# A Nanobody on a Nucleoid-Associated Protein: Reading the Interface Mutant by Mutant

## The starting design and how it sits

The target is the nucleoid-associated protein JN11_02928 from Bacteroidota, a member of a class of proteins that bind bacterial DNA. The chain shown may be only one domain of it.

Target sequence: MFDKLMEAQQKAGEVKNRLDAITVTGTAEGGKITVTANGNKVVQSVTIEDAFFKDADKEELEELLAIAINKAMEQADNVSQSEMAAMTKEMFGGMGGLF

The binder is a nanobody, a single antibody domain that reaches its target mainly through three loops, CDR1, CDR2 and CDR3.

Starting binder sequence: QVQLVESGGGLVQAGDSLRLSCAASGLTYPIIVMGWFRQAPGREREFVASISRSGSTEYGTDSVKGRFAISRDNAKNTMYLQMNSLKPEDTAVYYCAAFTFSRSFRLTRYWGQGTQVTVSS

The predicted pose of the binder on its target:
């Protein structure tokens, strides 16, 4: 059992490294604002469509940015939880979905 | 803050049975593995038994495996150790342990405070 726990700790590190390479996105305003992040919730880019940027006021932009960021974070959580659930199911059987 | 609370220890005669319980509270993440360790005075803490969330069990020695049975109630986050045919050499403080993964991908181990089991001849 404890050998499997040590192996699980090593494999969790591998999952973390794999999540660094996975890109997720969150959008607002029909894709006029796009945030990309990795699976470890590191924001990689923020893109605002030029025409929308010229027409948006500051408060509208700030609110839509928060929406896009939170959607990207939710997607990162989903991918992270899925990867951890798969790893624990493989190692301990029947435990997927509890993460 | 996860807390593990053992109960069920006591003083018994050789050949008697005891059932230990370990109740977990304060859980933020599911417990993947629970187990029992014991420590007699002047000896190192030794592994007794463990059980995964799916019910897979391991035992520390053949003597323990034939006499002790570990079980788990996932709904109550409670683990049990049925100890049959107790011997004086089973005298020890029995510690509950639990293992979980955090969202930061760290394996974290929690210990209880222990419950005394004394088996007189």
């Amino acid at each position: 059992m404890f050998d499997k726990l040590m192996e699980a700790q090593q494999k969790a590190g591998e999952v973390k490294n794999r999540l660094d390479a996975i890109t997720v996105t969150g959008t607002a305003e029909g894709g006029k604002i796009t945030v990309t992040a990795n699976g470890n919730k590191v924001v990689q880019s923020v893109t605002i469509e030029d025409a929308f940027f010229k027409d948006a006021d500051k408060e509208e932009l700030e609110e839509l940015l928060a929406i896009a960021i939170n959607k990207a974070m939710e997607q990162a959580d989903n991918v992270s939880q899925s990867e951890m659930a798969a790893m624990t199911k493989e190692m301990f059987g029947g435990m997927g979905g509890l993460f | 803050q996860v807390q593990l609370v053992e109960s069920g220890g006591g003083l018994v005669q050789a050949g008697d049975s005891l059932r230990l319980s370990c109740a977990a509270s304060g859980l933020t993440y599911p417990i993947i593995v629970m187990g029992w360790f014991r420590q007699a005075p002047g000896r190192e803490r030794e592994f007794v038994a463990s059980i995964s969330r799916s019910g897979s069990t391991e035992y520390g020695t053949d003597s323990v495996k034939g006499r002790f049975a570990i079980s788990r109630d996932n709904a109550k986050n409670t683990m049990y150790l049925q100890m049959n045919s107790l011997k004086p050499e089973d005298t020890a403080v029995y510690y509950c342990a639990a293992f979980t993964f955090s969202r930061s991908f760290r394996l974290t181990r929690y210990w209880g405070q222990g419950t005394q089991v004394t088996v007189s001849s």

Residues are numbered sequentially along each chain, not by an antibody scheme. Structures and outcomes alike are computed, not measured: each mutant is judged from a modelled complex and how favorable its interface looks.

In the starting model the binder lies across target helices and the glycine-rich tail that follows them. From CDR1, binder Ile32 rests against target Thr88 and Phe92, and Val33 meets Met1 and Leu5. From CDR2, Arg53 lies on Met95, Glu58 touches Met1, and the Ser54 side chain hydrogen-bonds to the backbone of Phe92. CDR3 supplies most of the greasy surface. Phe99 covers Phe2 and Leu5; Phe101 sits among Ala8, Gln9, Ala12, Met84 and Met87; Phe105 lies against Ala12, Lys16, Leu19 and Met84; Leu107 covers Leu5 and Gln9. The backbones of Phe105 and Leu107 each hydrogen-bond to Gln9. This design is the first template.

## Where the three loops meet the helices

Would one anticipate the p.Pro30Leu + p.Ile32Thr + p.Leu107His mutant to bind the target less well than the template?

Prediction: Yes, weaker binding is anticipated, and the template stays. Ile32 lies on target Thr88 and Phe92, and Leu107 on Leu5 and Gln9, while Pro30 has no lasting contact. The model gives no reliable placement for the three replacements. A likely reason is polarity: threonine and histidine are less oily than the residues they replace beside Phe92 and Leu5. The mutations are not separated here.

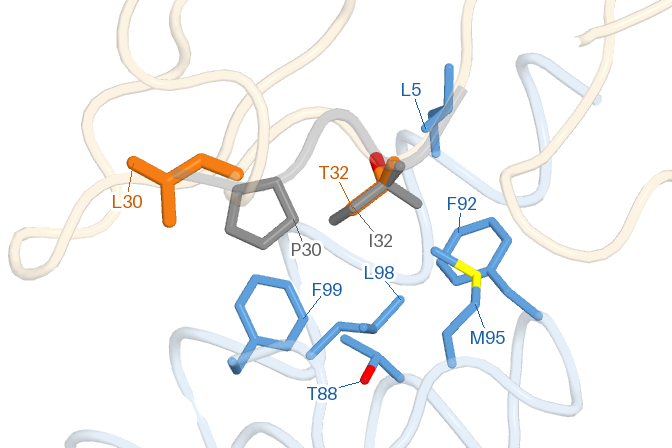
Close-up of p.Pro30Leu and p.Ile32Thr laid onto the earlier design's pose, with the old side chains gray, the new ones orange and target residues, including Thr88, Phe92 and Leu98, blue. In every panel, a dashed line is a polar contact in that particular model; the description keeps to bonds found in a majority of the models.

What is the effect of p.Ser56Asp + p.Leu107Glu on binding to the target?

Prediction: Negative. The template is unchanged. Ser56 only grazes target Met1, whereas Leu107 covers Leu5 and Gln9 and bonds to Gln9 through its backbone. Neither new side chain can be placed with any certainty. Glutamate's charge probably sits poorly next to Leu5, though the share owed to Asp56 is unknown.

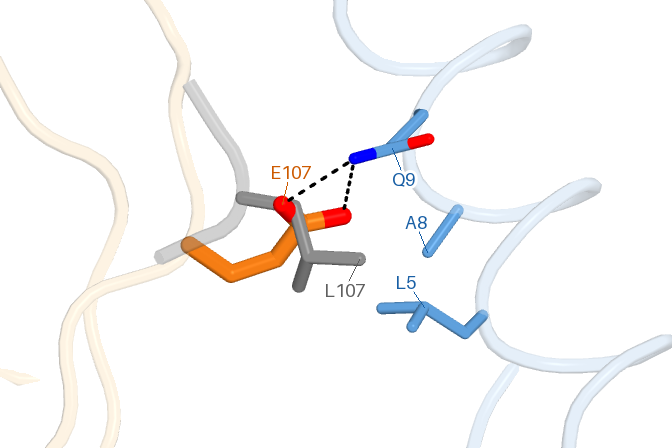
Close-up of p.Leu107Glu with target residues Leu5, Ala8 and Gln9.

Is binding to the target diminished in the p.Phe105Val + p.Leu107Phe mutant?

Prediction: Yes, diminished, so the template carries on. Phe105 lies against target Ala12, Lys16, Leu19 and Met84, next to Leu107 on Leu5 and Gln9. Both replacements are still greasy, yet the modelled pose is too uncertain to show where they go. Size may be the problem: valine is smaller than phenylalanine, and phenylalanine is bulkier than leucine. Which change matters more cannot be told.

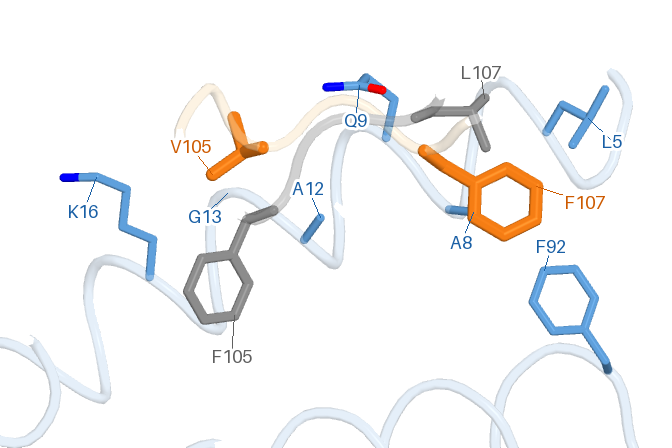
Close-up of p.Phe105Val and p.Leu107Phe with target residues including Leu5, Gln9, Ala12 and Lys16.

Would p.Ser52Glu tighten or loosen the grip on the target?

Prediction: Loosen it. The template is kept. Ser52, in CDR2, only brushes target Met1 and Phe92. The mutation swaps a small polar side chain for a longer, negatively charged one, but its position in the model is not dependable. The contacts therefore do not explain the predicted loss.

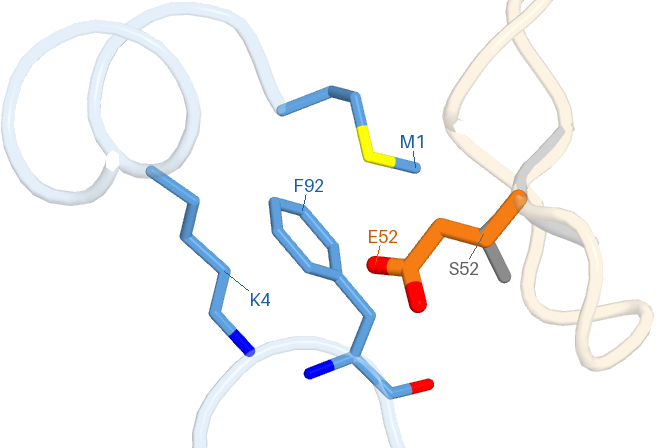
Close-up of p.Ser52Glu laid onto the earlier design's pose, with target residues Met1, Lys4 and Phe92.

## Position 99 and the rim of CDR2

Does the binder bind the target better with p.Phe99Tyr?

Prediction: Yes, better, and this mutant becomes the template. Phe99 touches target Phe2 and Leu5; Tyr99 keeps only Leu5. The whole pose shifts, and Val33 and Glu58 both let go of Met1. Tyrosine keeps the aromatic ring and adds a hydroxyl, but the listed contacts shrink, so they do not account for the predicted gain.

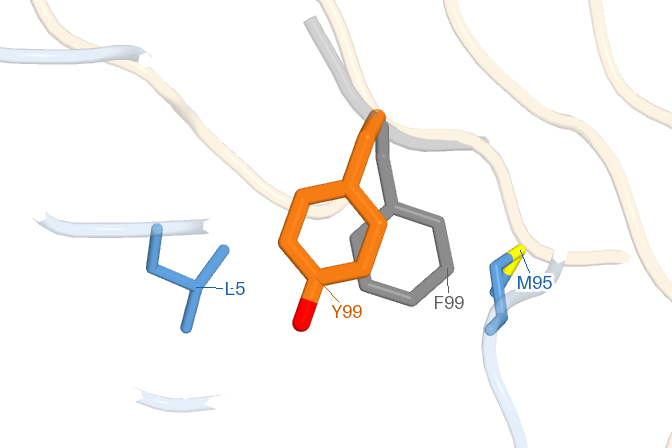
Close-up of p.Phe99Tyr, with the old binder laid onto the new pose and target residues Leu5 and Met95 drawn.

Would the p.Ile32Leu + p.Ser52Glu + p.Arg103Gln mutant bind the target weaker than the template, or stronger?

Prediction: Probably neither; roughly equal. The template remains the one with Tyr99. Leu32 keeps target Thr88 and Phe92 and adds Leu5. Glu52, replacing a serine that skims Phe92 and Gly93, now forms a salt bridge with Lys4, as opposite charges allow. Position 103 has no lasting contact before or after. The pose shifts, bringing Val33 to Met1, Phe105 to Val15, and the backbone of Ser54 to that of Phe92 in a hydrogen bond. Why these additions bring no predicted gain is unclear.

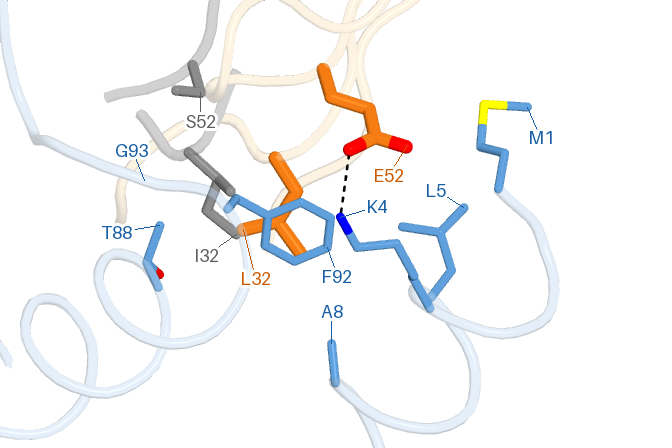
Close-up of p.Ile32Leu and p.Ser52Glu with target residues including Lys4, Leu5, Thr88 and Phe92.

## CDR1, CDR2 and the glycine-rich tail

Would one anticipate the p.Tyr29Asn + p.Ile32Val + p.Glu58Gly mutant to bind the target less well than the template?

Prediction: Yes, much weaker binding is anticipated; the template holds. Tyr29 hydrogen-bonds to target Ser80 and lies along Ser80, Gln81 and Met84. Ile32 covers Thr88 and Phe92, and the Glu58 side chain bonds to the backbone of Gly97. The model cannot settle the mutated side chains. All three become smaller, which plausibly leaves less to hold the target, but the damage cannot be assigned to one of them.

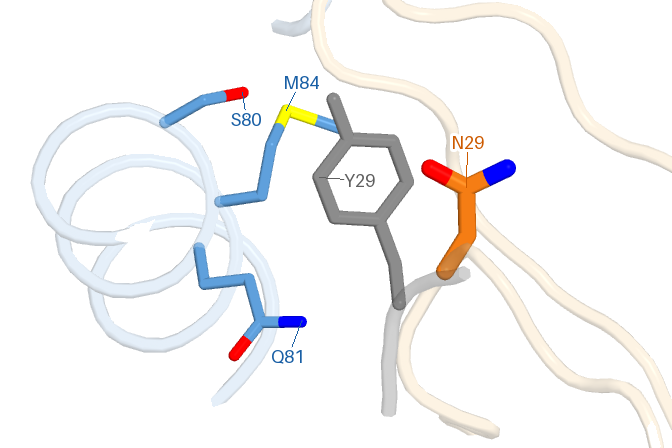
Close-up of p.Tyr29Asn laid onto the earlier design's pose, with target residues Ser80, Gln81 and Met84.

What is the effect of p.Thr28Ser + p.Val33Asn + p.Leu107Asp on binding to the target?

Prediction: Negative, and strongly so. The template is retained. Thr28 and Val33 make only glancing contact, with target Gln81 and Phe92. Leu107 does more, covering Leu5 and Phe92 while its backbone bonds to Gln9. No trustworthy arrangement emerges for the mutant. Aspartate's charge is a poor match for those two greasy residues, a likely though not isolated cause.

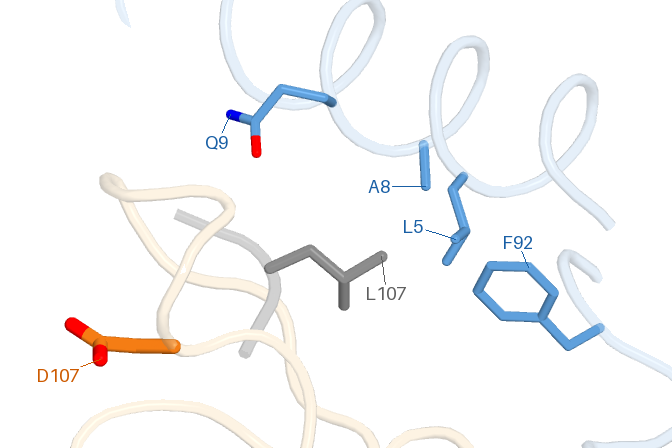
Close-up of p.Leu107Asp laid onto the earlier design's pose, with target residues Leu5, Ala8, Gln9 and Phe92.

Is binding to the target diminished in the p.Thr28Asp + p.Pro30Met + p.Arg53Trp mutant?

Prediction: Yes, greatly diminished, so the template stands. Thr28 lightly meets target Gln81, Pro30 lies on Ala85, and the Arg53 side chain hydrogen-bonds to the backbone of Ala85. The mutant's own contacts cannot be read with confidence. Tryptophan lacks arginine's charge and most of its hydrogen-bonding capacity, which may contribute, but the three mutations arrive together.

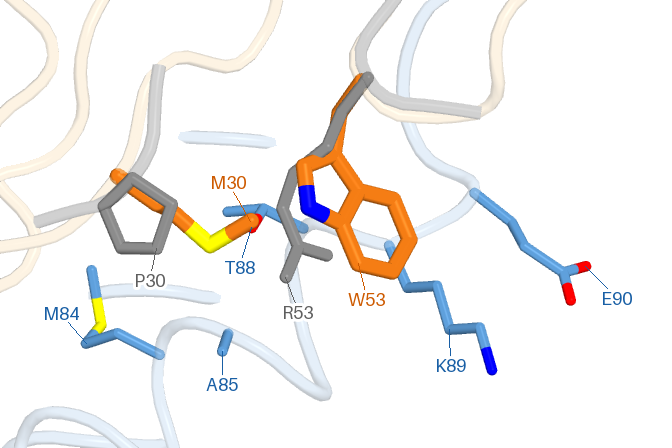
Close-up of p.Pro30Met and p.Arg53Trp laid onto the earlier design's pose, with target residues including Met84, Ala85 and Thr88.

Would p.Ile32Leu + p.Ser50Lys tighten or loosen the grip on the target?

Prediction: Neither, likely. The template does not change. Leu32 keeps target Thr88 but gives up Phe92. Ser50 merely skims Gly96, while Lys50 is long enough to lie against Phe99. Arg53 also gains a hydrogen bond to Thr88. The lost and gained contacts may roughly offset each other.

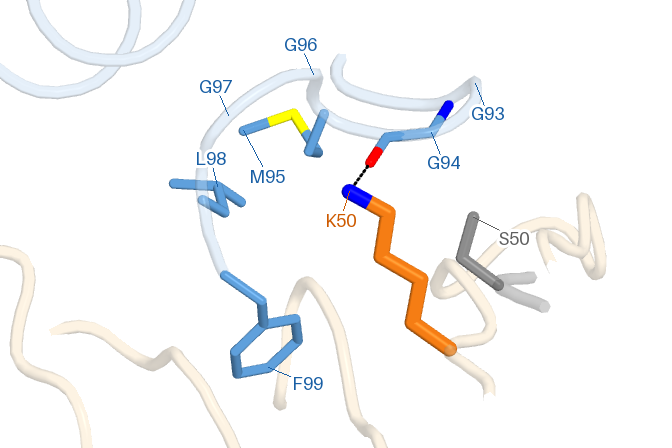
Close-up of p.Ser50Lys with target residues of the tail, including Met95, Gly96, Leu98 and Phe99.

## CDR3 along the helices, with CDR1 beside it

Does the binder bind the target better with p.Tyr99Phe + p.Phe105Gly?

Prediction: No, far worse. The template survives. Tyr99 rests on target Leu5. Phe105 covers Lys16, Leu19 and Met84, with its backbone bonded to Gln9. The mutant's placement is unreliable. The first mutation merely restores the starting residue, so the severity probably owes more to Gly105, which has no side chain to cover the helices. No mutant tests that glycine alone.

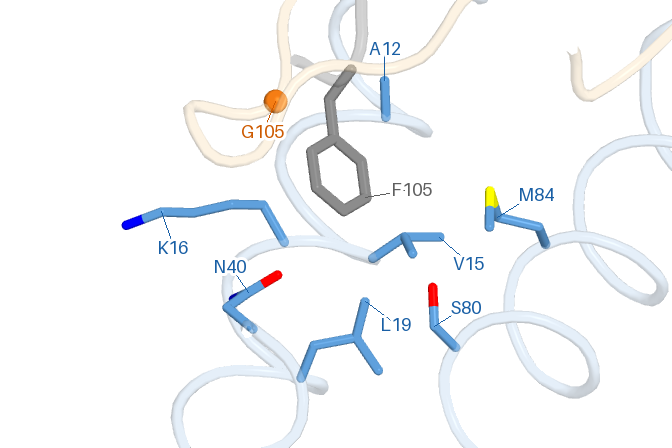
Close-up of p.Phe105Gly with target residues including Lys16, Leu19, Asn40 and Met84.

Would the p.Ile32Leu mutant bind the target weaker than the template, or stronger?

Prediction: Weaker, most likely, and the template is kept. Leu32 holds on to target Thr88 and Phe92 and adds Leu5. The shifted pose also brings Val33 and Glu58 to Met1, and Ser54 to Phe92. Leucine and isoleucine are equally greasy and differ only in shape. On contacts alone the mutant looks richer, so they do not explain its predicted loss.

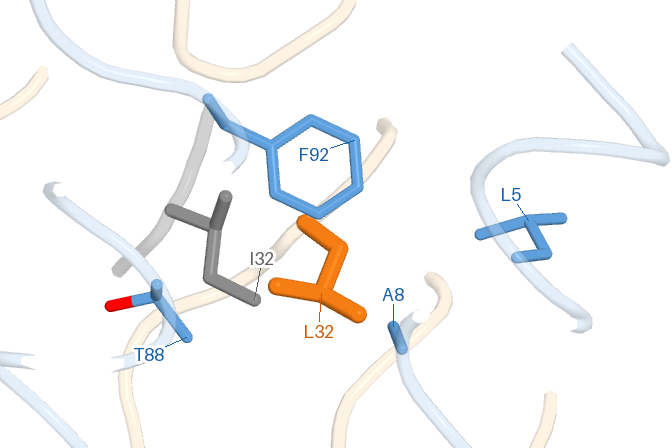
Close-up of p.Ile32Leu with target residues Leu5, Ala8, Thr88 and Phe92.

Would one anticipate the p.Leu107Arg mutant to bind the target less well than the template?

Prediction: Yes, far weaker binding is anticipated; the template stays in place. Leu107 lies on target Leu5 and Phe92, and its backbone bonds to Gln9. With arginine there, the model finds no dependable pose. This is a single mutation, so the predicted loss belongs to position 107. A long, charged side chain probably fits badly in so greasy a spot.

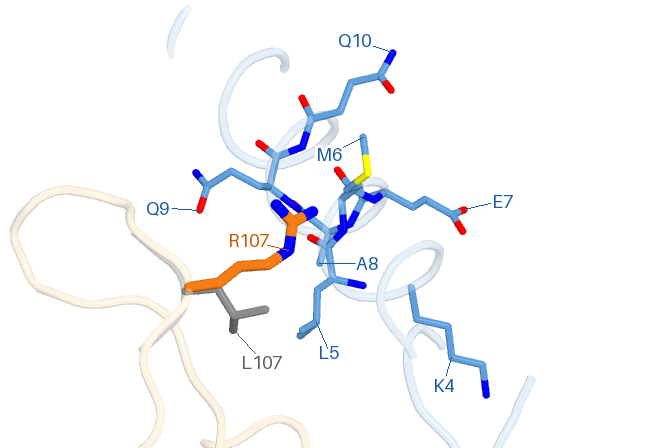
Close-up of p.Leu107Arg laid onto the earlier design's pose, with target residues including Lys4, Leu5, Ala8 and Gln9.

What is the effect of p.Gly35Ser + p.Glu58Gly + p.Phe105Trp on binding to the target?

Prediction: Negative. The template is not replaced. Trp105 keeps the backbone bond to target Gln9, spreads over Ala12, Val15, Lys16, Leu19, Met84 and Met87, and hydrogen-bonds to Asn40. Ser35 just reaches Phe99. Elsewhere, Ile32 gains Met84, and Ser52 and Ser56 gain Phe92. Against this, Gly58 loses the bond to the Gly97 backbone, and Tyr29 loses its bond to Ser80 and its contacts with Gln81 and Met84. Those polar losses may outweigh the larger ring's gains.

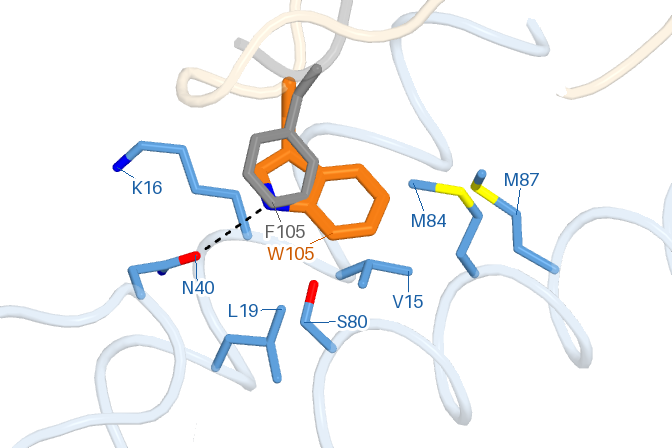
Close-up of p.Phe105Trp with target residues including Lys16, Leu19, Asn40 and Met84.

## CDR2, the tail and the edges of the interface

Is binding to the target diminished in the p.Ile32Leu + p.Ser52Glu + p.Ser54Gly mutant?

Prediction: No; it is enhanced, and this mutant becomes the template. Leu32 touches target Leu5, Thr88 and Phe92. Glu52 forms a salt bridge with Lys4 and lies on Phe92. Ser54 only grazes Lys89, whereas Gly54 joins its backbone to that of Phe92. The pose shifts toward the tail: Ile51 meets Phe99, Asp73 meets Leu98, and the backbone of Arg72 bonds to that of Phe99. The opposite charges of Glu52 and Lys4 plausibly help, but the credit is shared.

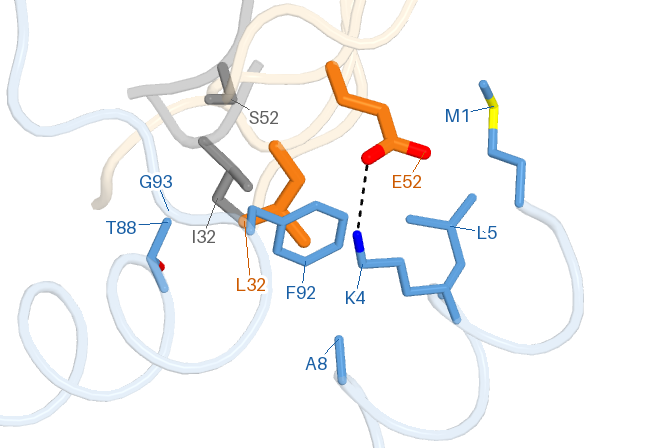
Close-up of p.Ile32Leu and p.Ser52Glu with target residues including Lys4, Leu5, Thr88 and Phe92.

Would p.Ile51Asp + p.Arg103Gln tighten or loosen the grip on the target?

Prediction: Tighten it. This mutant is the new template. Ile51 gives up target Phe99, and Asp51 finds no lasting partner. Arg103 sits near Lys41, a like charge; neutral Gln103 removes that probable repulsion. Ala24 now meets Phe99, Leu27 meets Leu98 and Thr28 meets Gln81, while the backbone bonds of Gly54 and Arg72 and the Asp73 contact disappear. The two mutations are not tested apart.

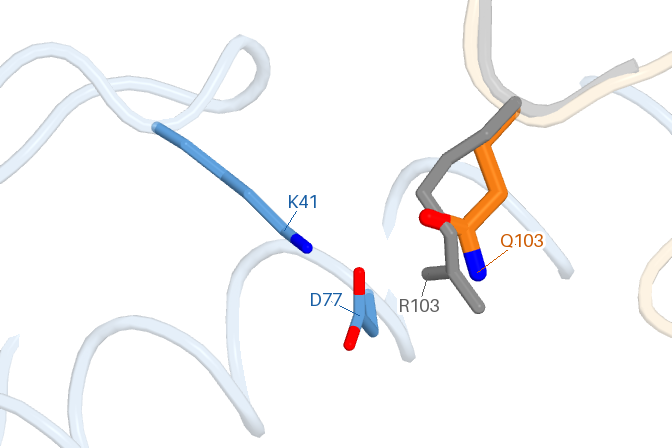
Close-up of p.Arg103Gln with target residues Lys41 and Asp77.

Does the binder bind the target better with p.Pro30Leu?

Prediction: No, worse, so the template remains. Pro30 touches target Ala85, Thr88 and Leu98; Leu30 keeps the last two. Tyr29 loses its hydrogen bond to Ser80 and Arg53 its contact with Thr88, while Glu52 gains Met1. Leucine is greasy too, so the loss may reflect proline's rigidity, which helps fix the loop's shape.

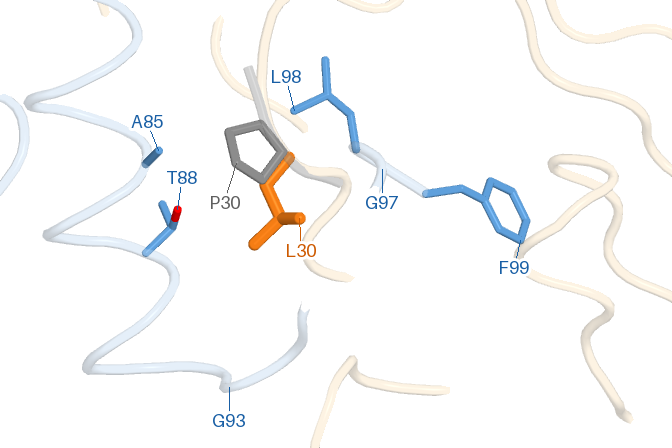
Close-up of p.Pro30Leu with target residues including Ala85, Thr88, Leu98 and Phe99.

Would the p.Leu32Phe + p.Leu107Gly mutant bind the target weaker than the template, or stronger?

Prediction: Weaker, most likely, and by a large margin. The template is unchanged. Leu32 contacts target Leu5, Thr88 and Phe92; Leu107 covers Leu5, with its backbone bonded to Gln9. The mutant has no pose worth interpreting. Gly107 offers no side chain to cover Leu5, a likely contributor, though bulkier Phe32 may also do harm.

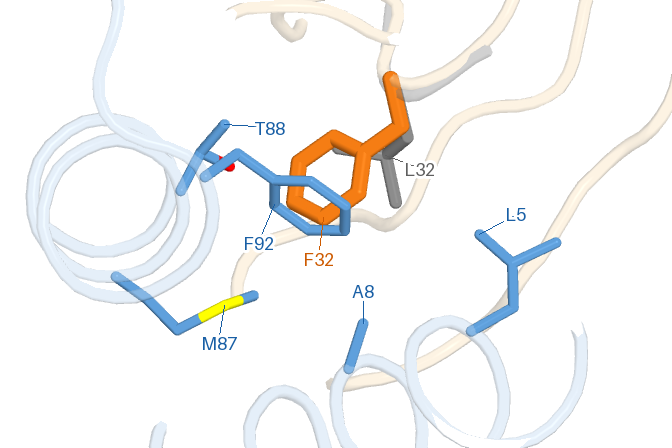
Close-up of p.Leu32Phe laid onto the earlier design's pose, with target residues including Leu5, Met87, Thr88 and Phe92.

## The best design and what this target wants

The overall best is the p.Ile51Asp + p.Arg103Gln mutant. Relative to the start it carries p.Ile32Leu + p.Ile51Asp + p.Ser52Glu + p.Ser54Gly + p.Phe99Tyr + p.Arg103Gln. It is predicted to bind far better than the starting design, with moderate confidence in the modelled interface.

Best binder sequence: QVQLVESGGGLVQAGDSLRLSCAASGLTYPILVMGWFRQAPGREREFVASDERGGSTEYGTDSVKGRFAISRDNAKNTMYLQMNSLKPEDTAVYYCAAYTFSQSFRLTRYWGQGTQVTVSS

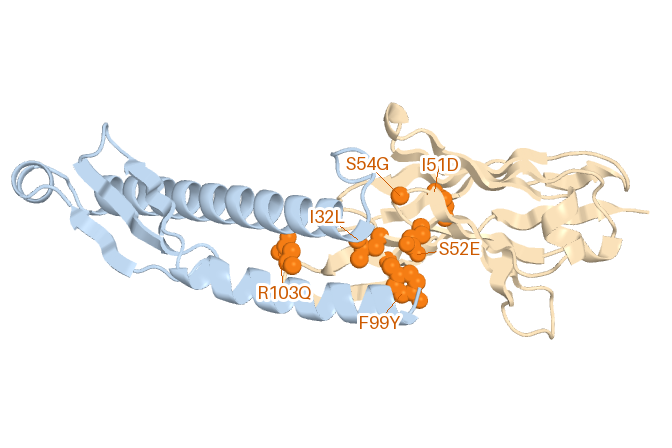
The whole final complex, with the target pale blue, the binder pale orange and the side chains that differ from the start shown as orange spheres.

The predictions favor a greasy CDR3 against the target's helices. Phe101 fills the space among Ala8, Gln9, Ala12, Met84 and Met87 throughout. Leu107 should stay a medium-sized, uncharged side chain: arginine alone is predicted to be very damaging, and every other replacement tried there sits in a losing mutant. Phe105 is also best kept, although valine, glycine and tryptophan were never tried alone.

In CDR1, Tyr29 suits the polar edge at Ser80 and Gln81, and Pro30 is favored over leucine. Position 32 wants a greasy, branched side chain facing Thr88 and Phe92. Leucine does well there only in company, since alone it is predicted to cost binding.

In CDR2, Glu52 can pair with Lys4, but it too depends on context: alone in the starting design it is predicted to hurt. Arg53 is worth keeping, as its side chain bonds to the backbones of Met95, Gly97 and Phe99 in the tail. Tyr99 is predicted to beat phenylalanine, for reasons the contacts do not show. Near Lys41, a neutral residue looks safer than a positive one.

Above all, the predictions warn against placing charge beside Leu5 and Phe92 without a partner, and against trimming the large side chains that cover the helices. They also show that a longer list of contacts does not guarantee a better predicted binder.